The surface that the binder covered was built from helices and neighbouring loops, with exposed aromatic rings lying near charged side chains. It belonged to an IrrE N-terminal-like domain-containing protein from Magnetococcales, and the binder was a nanobody of 119 residues. All structures and effects on binding described here came from computation, not from laboratory measurement.

Target sequence: MVQPAQISKQKIEELAEQFAQVVGYQPGGDLREIIENKLGGELKYADASEWFNTEDGSIKVRARKDFTITLANFTGPLRNRFTIAHELGHYVIHSRMGEVPIEAPRKGRSVAERQADAFAAAFLMPKEQFLTFFDSMGENPDLELIAGHFRVSKSAANYRAQEFGHTID

Starting nanobody: QVQLQESGGGLVQSGGSLRLSCAASRNVSIDLAAGWYRQAPGNQRELVASIIRDGSTSYVDSVKGRFTISRDIAENTVYLQMNSLNPEDTAVYYCKGVQDGIGRLLTYWGKGTQVTVSS

Backbone model:
């Protein structure tokens, strides 16, 4: 249902970083504060029965400052942070901050879903901040420390490093 | 390549028991969440039981007290113990696994195993 935005991955990442600045997000920051207090959205949690009987997590945008992100209550805090950032990508990019009502189930591997993933990665792990932190560890980057600093999973942090041409093992 | 493999189905008399197993391959984990569904001919697939990371379980009303979902993390396997079976339990039973991905949850389905309960 959600139509892809007609912009490059690079532009998506620039928008994500600009948006983080506008809402005051810093790596590891409080996403509930941003969603609920800065943007007027709502976070809801589905229990396992509810989640298994319906499609997985989603966003419904009705208007500017009127949207609901539905999370699973069993996926853990780090997964939920990425999911929130992913759905925020739909709000910013695909609904254009609520100008276009949307409802985005977490289904398939559409272009729009990949765009929301790119937004989420850049929002949570901005390029210059990531590289600065990465470089501060010299020749022995520590994936656990990187993941902890940005409050993302180790697999997400590793993937981000690989996008910038680095291998951590 | 098979990512989830169900086994343990078959023919059983009313009042009998069966234990279904769903084995996940080494590159698939079921420790975040897993569920059993069933589909009788002409019906939609319905959730029967689910289990999540903290061990919490949920069941559809028609099987409560008769079915038990469980999980062996070390064996990467989900089980469904089915007791006091009746003909209404006849269906293909499917396992669903849920795993953390890089950007989104990954879900996997087994191919199903037939359970037939004779009167």
């Amino acid at each position: 249902m959600v139509q892809p935005a007609q912009i490059s991955k690079q532009k998506i990442e620039e928008l994500a970083e600009q948006f983080a600045q506008v809402v005051g997000y810093q790596p590891g920051g409080d996403l509930r504060e941003i969603i609920e207090n800065k943007l007027g959205g709502e976070l809801k949690y589905a229990d396992a029965s509810e989640w298994f009987n319906t499609e997985d997590g989603s966003i419904k945008v009705r208007a500017r400052k009127d949207f609901t992100i539905t999370l699973a209550n069993f996926t853990g805090p780090l997964r939920n942070r990425f999911t929130i950032a992913h759905e925020l990508g739909h709000y910013v990019i695909h609904s254009r901050m609520g100008e276009v009502p949307i409802e985005a189930p977490r289904k398939g591997r559409s272009v729009a879903e990949r765009q929301a993933d790119a937004f989420a990665a850049a929002f949570l792990m901005p390029k210059e901040q990531f590289l600065t932190f990465f470089d501060s560890m010299g020749e022995n980057p520590d994936l656990e420390l990187i993941a902890g600093h940005f409050r993302v999973s180790k697999s997400a942090a590793n993937y981000r490093a690989q996008e910038f041409g680095h291998t951590i093992d | 390549q098979v990512q989830l493999q169900e086994s343990g189905g078959g023919l059983v008399q009313s009042g009998g028991s069966l234990r279904l197993s769903c084995a996940a391959s080494r590159n698939v984990s079921i420790d975040l969440a897993a569920g059993w569904y069933r589909q009788a001919p002409g019906n939609q697939r319905e959730l029967v039981a689910s289990i999540i990371r903290d061990g919490s379980t949920s069941y559809v009303d028609s099987v409560k007290g008769r079915f038990t979902i469980s999980r062996d993390i070390a064996e990467n396997t989900v089980y469904l113990q089915m007791n006091s079976l009746n003909p209404e339990d006849t269906a293909v039973y499917y396992c669903k696994g849920v795993q953390d991905g890089i950007g989104r949850l990954l879900t996997y389905w087994g191919k199903g195993t037939q359970v037939t309960v004779s009167s």

Numbering ran sequentially along each chain and followed no antibody scheme. At the start, nanobody residues from the framework and all three binding loops (CDR1, CDR2 and CDR3) surrounded target Phe52, while CDR1 and CDR2 also covered target Phe74. CDR3 held target Arg79 through a salt bridge and backbone hydrogen bonds, and reached target Asp117 and Tyr159. Each round mutated the working design, meaning the best design so far, and was compared with it.

## Round 1: Positions 32 and 35

Leu32→Phe/Gly35→Gln amounted to a large downgrade in predicted binding. In CDR1, Leu32 had rested against target Phe74 and Thr75, while Gly35 had only grazed target Phe52. Both mutations added bulk, so crowding was plausible, but the variant could not be placed reliably and neither could be blamed alone.

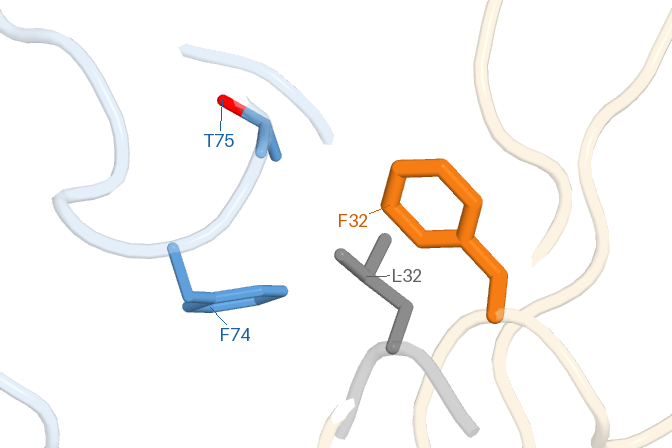
Leu32→Phe beside target Phe74 and Thr75, with the old side chain in gray, the new one in orange and target residues in blue. In every panel, a dashed line is a polar contact in that particular model; the text follows the consensus of the predictions, so the two can differ.

## Round 2: Positions 50, 100 and 102

Ser50→Asn/Asp100→Pro/Ile102→Asp sent predicted affinity sharply down. Ser50 had touched target Phe52, Asp100 had formed the salt bridge with target Arg79, and Ile102 had leaned on target Tyr159. No dependable complex emerged. Proline could not have kept the salt bridge, and aspartate was probably a poor partner for an aromatic face, though the effects were not separated.

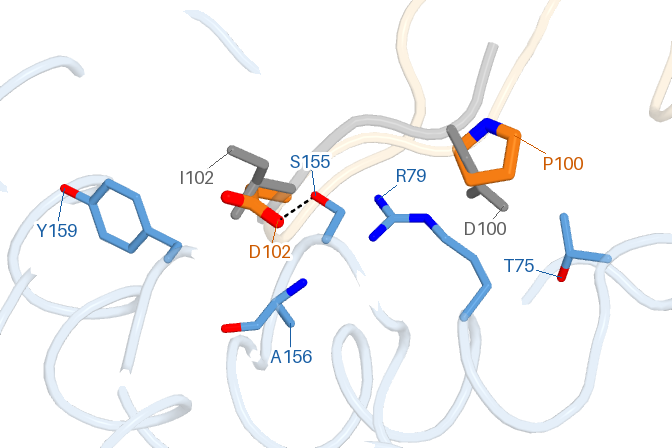
Ile102→Asp and Asp100→Pro near target Arg79, Ser155 and Tyr159.

## Round 3: Position 102

The Ile102→Val variant was predicted to associate about as readily as the working design, and was not kept. The shorter CDR3 side chain still met target Tyr159 and also touched target Ser155. Nearby, binder Arg104 gained packing against target Asp117, while binder Asp100 lost its packing against target Arg79. Isoleucine's extra carbon appeared dispensable.

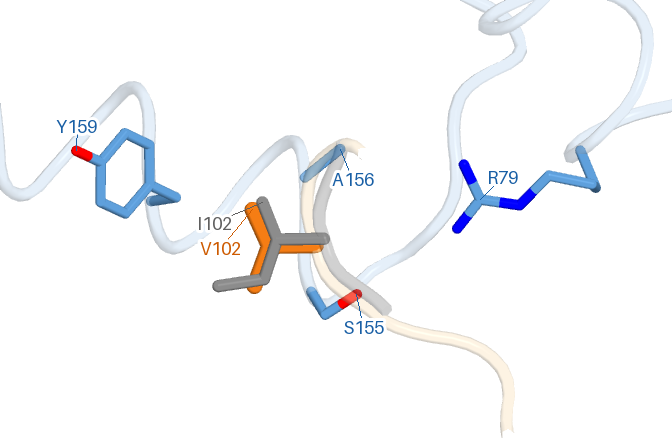
Ile102→Val among target Arg79, Ser155, Ala156 and Tyr159.

## Round 4: Positions 52, 103 and 104

Due to Ile52→Asn/Gly103→Val/Arg104→Glu, the modelled interaction was undermined. Ile52 in CDR2 had lain against target Phe74. In CDR3, the Gly103 backbone had hydrogen-bonded to target Arg79, and Arg104 had bonded to the backbone of target Gly108 and paired with target Asp117. Glutamate may have been repelled by that aspartate, but the new arrangement was uncertain and the other mutations could have contributed.

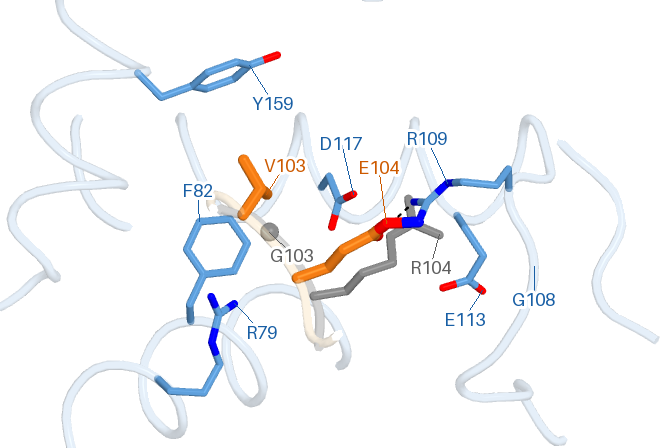
Arg104→Glu and Gly103→Val near target Arg79, Gly108, Glu113 and Asp117.

## Round 5: Position 102

With Ile102→Thr, the nanobody was expected to bind much as before, so isoleucine stayed. Threonine touched target Ser155 in place of Tyr159, and binder Arg104 again gained packing against target Asp117. Like valine, threonine shares isoleucine's branch next to the backbone, which may explain why it was tolerated.

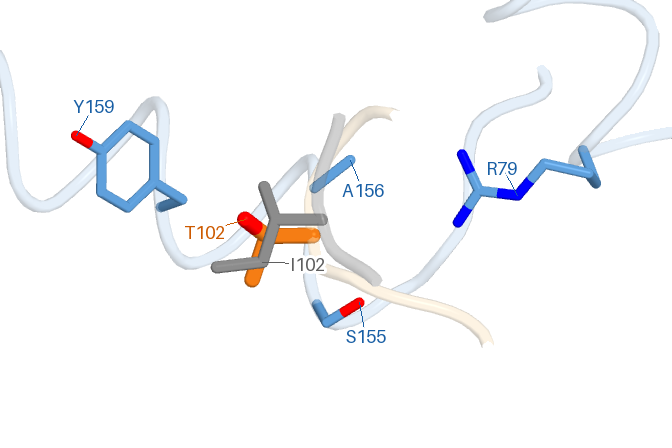
Ile102→Thr beside target Ser155, Ala156 and Tyr159.

## Round 6: Positions 32 and 58

Leu32→Tyr/Ser58→Val counted as a downgrade to computed binding. Leu32 had covered target Phe74 and Thr75, whereas Ser58 in CDR2 had scarcely reached target Ser49. The variant's contacts could not be read with confidence. Both aromatic replacements at position 32 had now fared poorly, hinting at limited room, although each had a companion mutation.

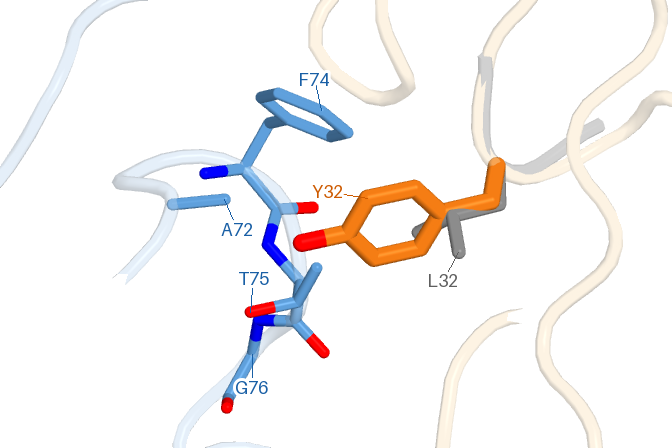
Leu32→Tyr, laid onto the earlier design's pose, near target Phe74 and Thr75.

## Round 7: Position 105

For Leu105→Tyr, predicted affinity went down. This CDR3 leucine had nestled among target Trp51, Thr75 and Arg79. The mutation came alone, so the loss belonged to it, although no trustworthy pose showed the cause. A long, rigid ring with a polar tip probably suited that space less well than leucine.

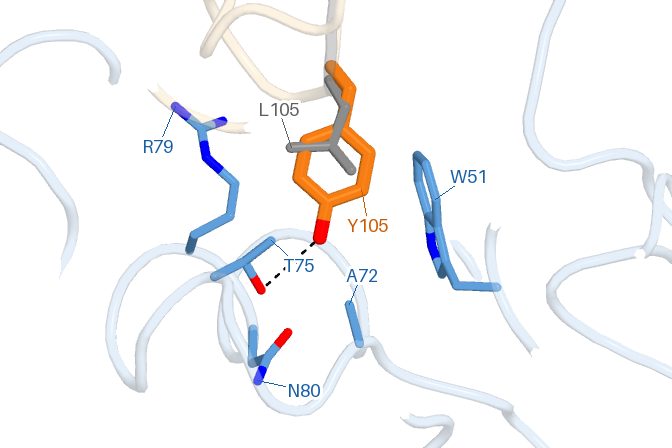
Leu105→Tyr among target Trp51, Thr75 and Arg79.

## Round 8: Positions 33, 100 and 104

The Ala33→Ser/Asp100→Glu/Arg104→Asn variant was predicted to associate far less readily than the working design, which remained the starting nanobody. Ala33 had sat against target Phe52 and Phe74, while Asp100 and Arg104 had paired with target Arg79 and Asp117, respectively. A hydroxyl beside the rings or an overlong acid might have hurt, but without a credible complex the cause stayed open.

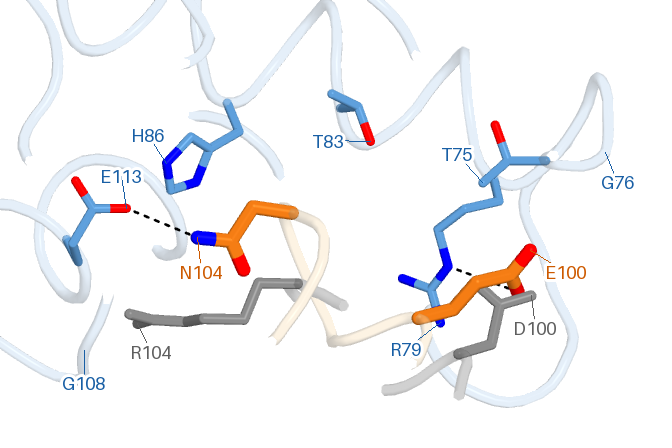
Arg104→Asn and Asp100→Glu near target Arg79, His86, Gly108 and Glu113.

## Round 9: Position 33

Due to Ala33→Gly, the modelled interaction was reinforced, and the mutation entered the working design. Alanine in CDR1 had contacted target Phe52 and Phe74, whereas glycine merely brushed the former. The contacts did not explain the gain. Removing the methyl group may have eased a tight fit or freed the backbone to settle differently.

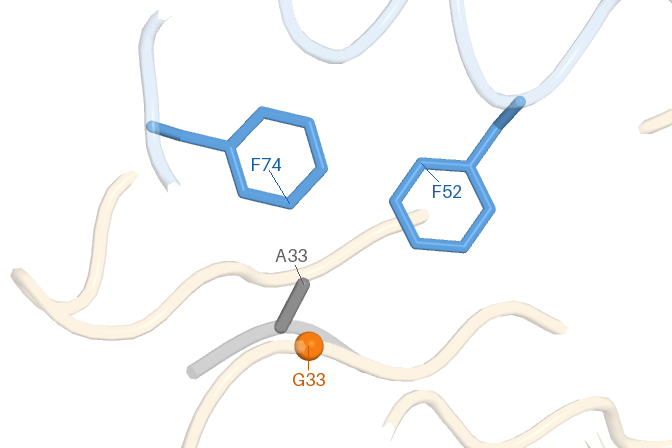
Ala33→Gly beside target Phe52 and Phe74.

## Round 10: Position 104

With Arg104→Ser, the nanobody was expected to bind more avidly, and serine was carried forward. In the updated working design, Arg104 had lain against target His86 and formed its salt bridge with target Glu113. Serine instead hydrogen-bonded to target His86 and Asp117, while binder Ile102 gained contact with target Ser155. A small polar residue apparently let CDR3 sit well enough to outweigh a lost charge pair.

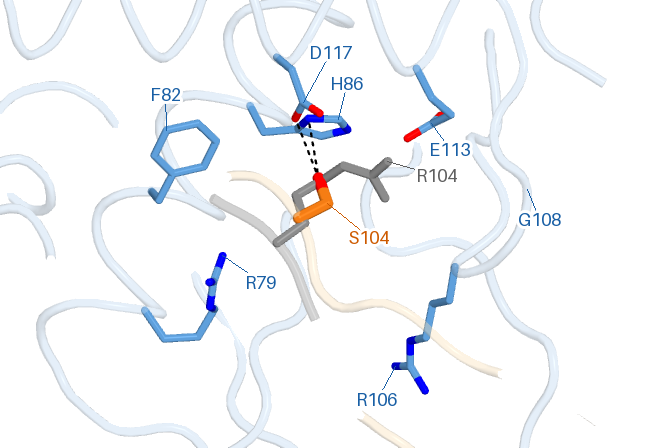
Arg104→Ser near target His86, Glu113 and Asp117.

## Round 11: Position 103

Gly103→His proved an upgrade to predicted binding and was kept. Histidine preserved the backbone hydrogen bond to target Arg79 and set its ring against target Phe82, Asp117 and Tyr159, where glycine had offered no side chain. Binder Leu105 also regained contact with target Trp51. Binder Ser104 lost its new hydrogen bonds, suggesting that the added packing was worth more than they were.

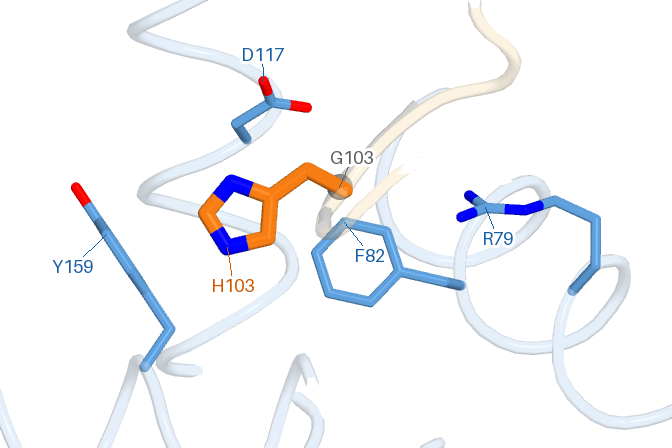
Gly103→His among target Arg79, Phe82, Asp117 and Tyr159.

## Round 12: Position 101

After Gly101→Leu, computed affinity fell steeply, so glycine stayed. The backbone hydrogen bond to target Arg79 survived, binder Ile102 added another to that arginine, and binder Leu32 gained contact with target Phe74. None of this accounted for the fall. Leucine gained no packing of its own, and CDR3 may have needed a backbone shape that glycine adopts more easily.

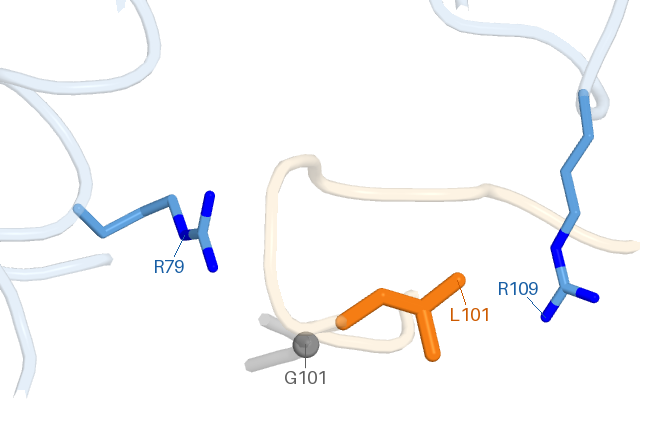
Gly101→Leu near target Arg79 and Arg109.

## Round 13: Positions 29, 50 and 52

The Ser29→Pro/Ser50→Thr/Ile52→Thr variant was predicted to associate more readily and became the working design. In CDR2, Thr50 kept serine's contact with target Phe52 and added target Ala48. Thr52 gave up isoleucine's contact with that alanine but stayed on target Phe74. Position 29 made no lasting contact in either form, though proline may have stiffened CDR1. The credit belonged to the set.

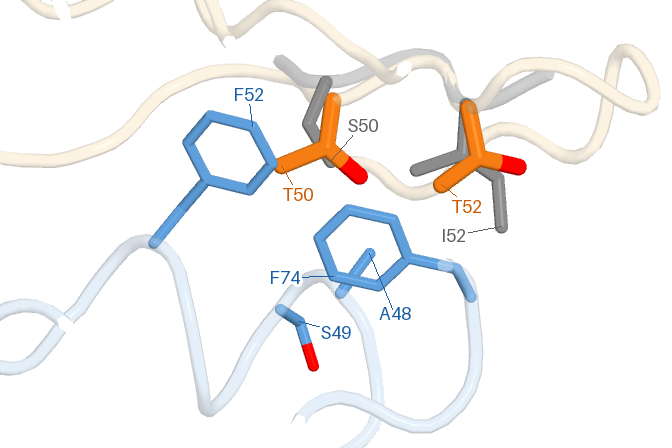
Ile52→Thr and Ser50→Thr beside target Ala48, Ser49, Phe52 and Phe74.

## Round 14: Position 56

Ser56→Thr left the modelled interaction essentially undisturbed and was not retained. Neither residue at this CDR2 position engaged the target consistently, so the extra methyl group presumably had little to act on.

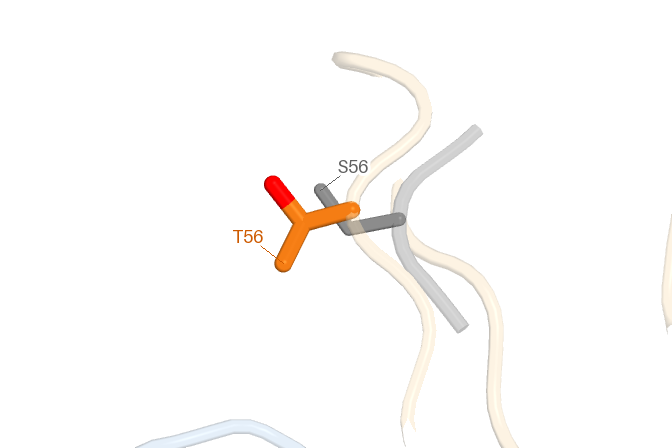
Ser56→Thr, with no target residue close enough to be drawn.

## Round 15: Position 35

With Gly35→Ile, the nanobody was expected to bind far less avidly, and the mutation was dropped. Isoleucine pressed against target Phe52, which glycine had hardly reached, but binder Tyr37, Leu47 and Thr50 all lost their packing on that ring. Glycine seemed to leave the hollow that the ring occupied, a reading that also fitted the glutamine variant of round 1.

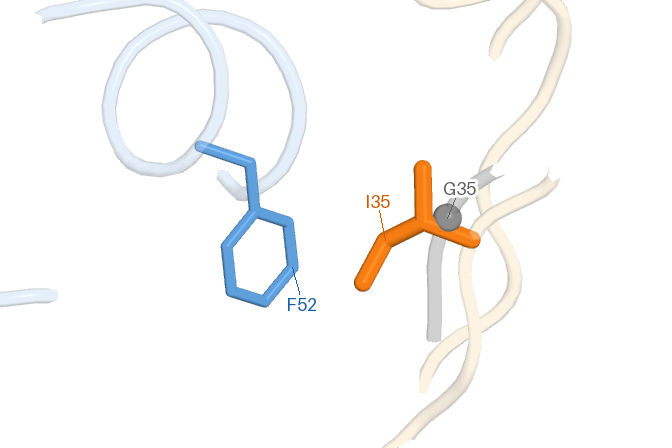
Gly35→Ile beside target Phe52.

## Round 16: Positions 31 and 99

Asp31→Leu/Gln99→Ser came out as an upgrade to predicted binding, and both mutations were carried forward. Neither position, in CDR1 and CDR3 respectively, held a steady contact before or after. However, neighbouring Leu32 gained packing against target Thr75, and binder Val98 against target Phe74. The benefit was probably indirect, through loop shape, and could not be assigned to either mutation.

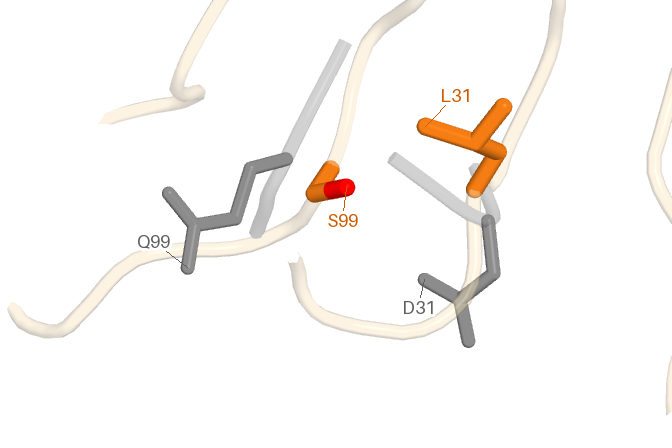
Asp31→Leu and Gln99→Ser, with no target residue near enough to be drawn.

## Round 17: Position 52

Thr52→Asn drove predicted affinity far down, so threonine stayed. Asparagine still touched target Phe74, but binder Val98 lost contact with that ring. Isoleucine and threonine both branch near the backbone and offer a methyl group, which probably suited the aromatic surface better than an amide. The same asparagine may have contributed to the loss in round 4.

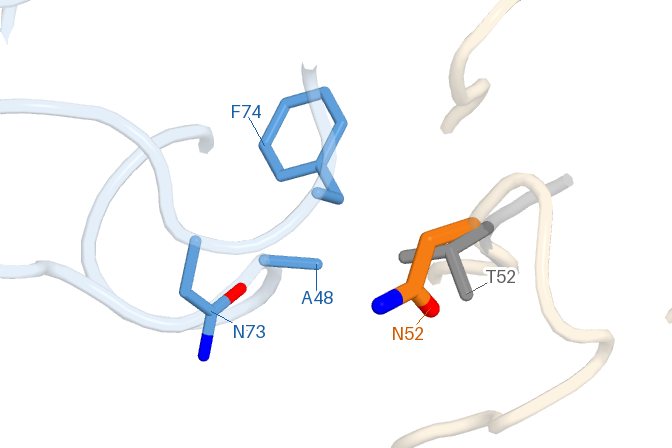
Thr52→Asn near target Ala48, Asn73 and Phe74.

## Round 18: Positions 50 and 102

The Thr50→Ser/Ile102→Thr variant was predicted to associate less readily and was set aside. Thr102 kept isoleucine's contacts with target Ser155 and Tyr159 and added a hydrogen bond to that serine. Ser50, however, only skimmed target Ala48 and Phe52, where threonine had packed, and binder Val98 lost target Phe74. Since Ile102→Thr had been neutral in round 5, position 50 was the likelier cause, although the background had changed.

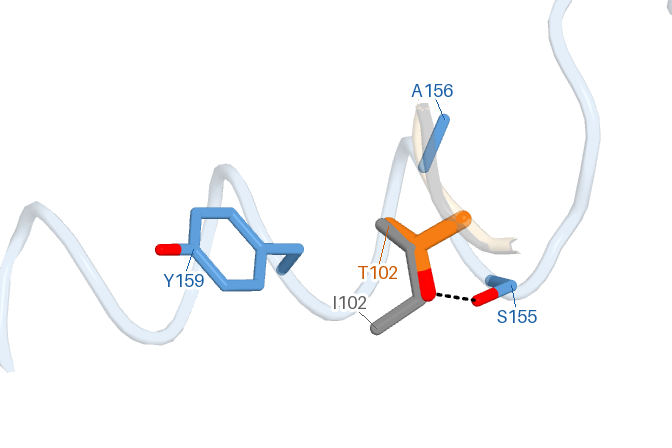
Ile102→Thr beside target Ser155, Ala156 and Tyr159.

## The resulting design and its lessons

The best design overall came from round 16 and carried Ser29→Pro/Asp31→Leu/Ala33→Gly/Ser50→Thr/Ile52→Thr/Gln99→Ser/Gly103→His/Arg104→Ser. Its predicted binding was far better than that of the starting nanobody, and its interface was modelled with confidence.

Final nanobody: QVQLQESGGGLVQSGGSLRLSCAASRNVPILLGAGWYRQAPGNQRELVATITRDGSTSYVDSVKGRFTISRDIAENTVYLQMNSLNPEDTAVYYCKGVSDGIHSLLTYWGKGTQVTVSS

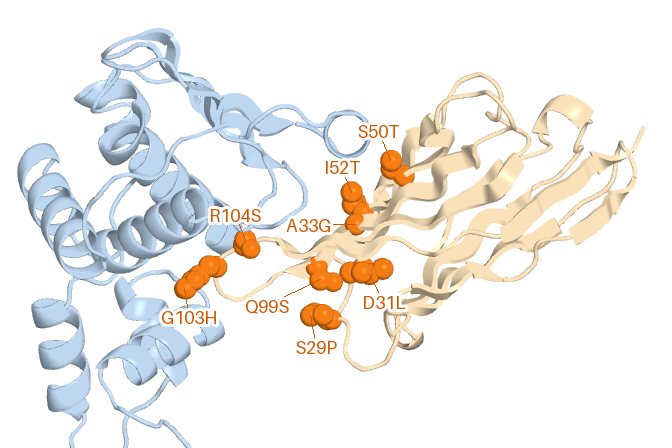
The whole final complex, with the target in pale blue, the binder in pale orange and side chains that differ from the start as orange spheres.

Around target Phe52, the predictions favored an open hollow lined by binder Tyr37, Leu47, Thr50 and Lys96, with Tyr37 also hydrogen-bonding to the target backbone and glycines at positions 33 and 35 apparently leaving room. Over target Phe74 and Thr75, they favored the methyl-bearing side chains of binder Leu32, Thr52 and Val98.

Along CDR3, the favored design held target Arg79 with a salt bridge from Asp100, backbone hydrogen bonds from Gly101 and His103, and packing from Leu105. The ring of binder His103 covered target Phe82, Asp117 and Tyr159, and serine was preferred to arginine at binder position 104. Position 102 was more forgiving, tolerating valine or threonine as single mutations.

The predictions argued against bulk at binder positions 35 and 101, asparagine at 52 and tyrosine at 105. Less certainly, because those mutations came in groups, they disfavored aromatic rings at 32, replacement of Asp100, and acids at 102 or 104. Overall, they favored a binder that left room for target Phe52 and added bulk where the target could apparently receive it, beside its Phe82 and Tyr159.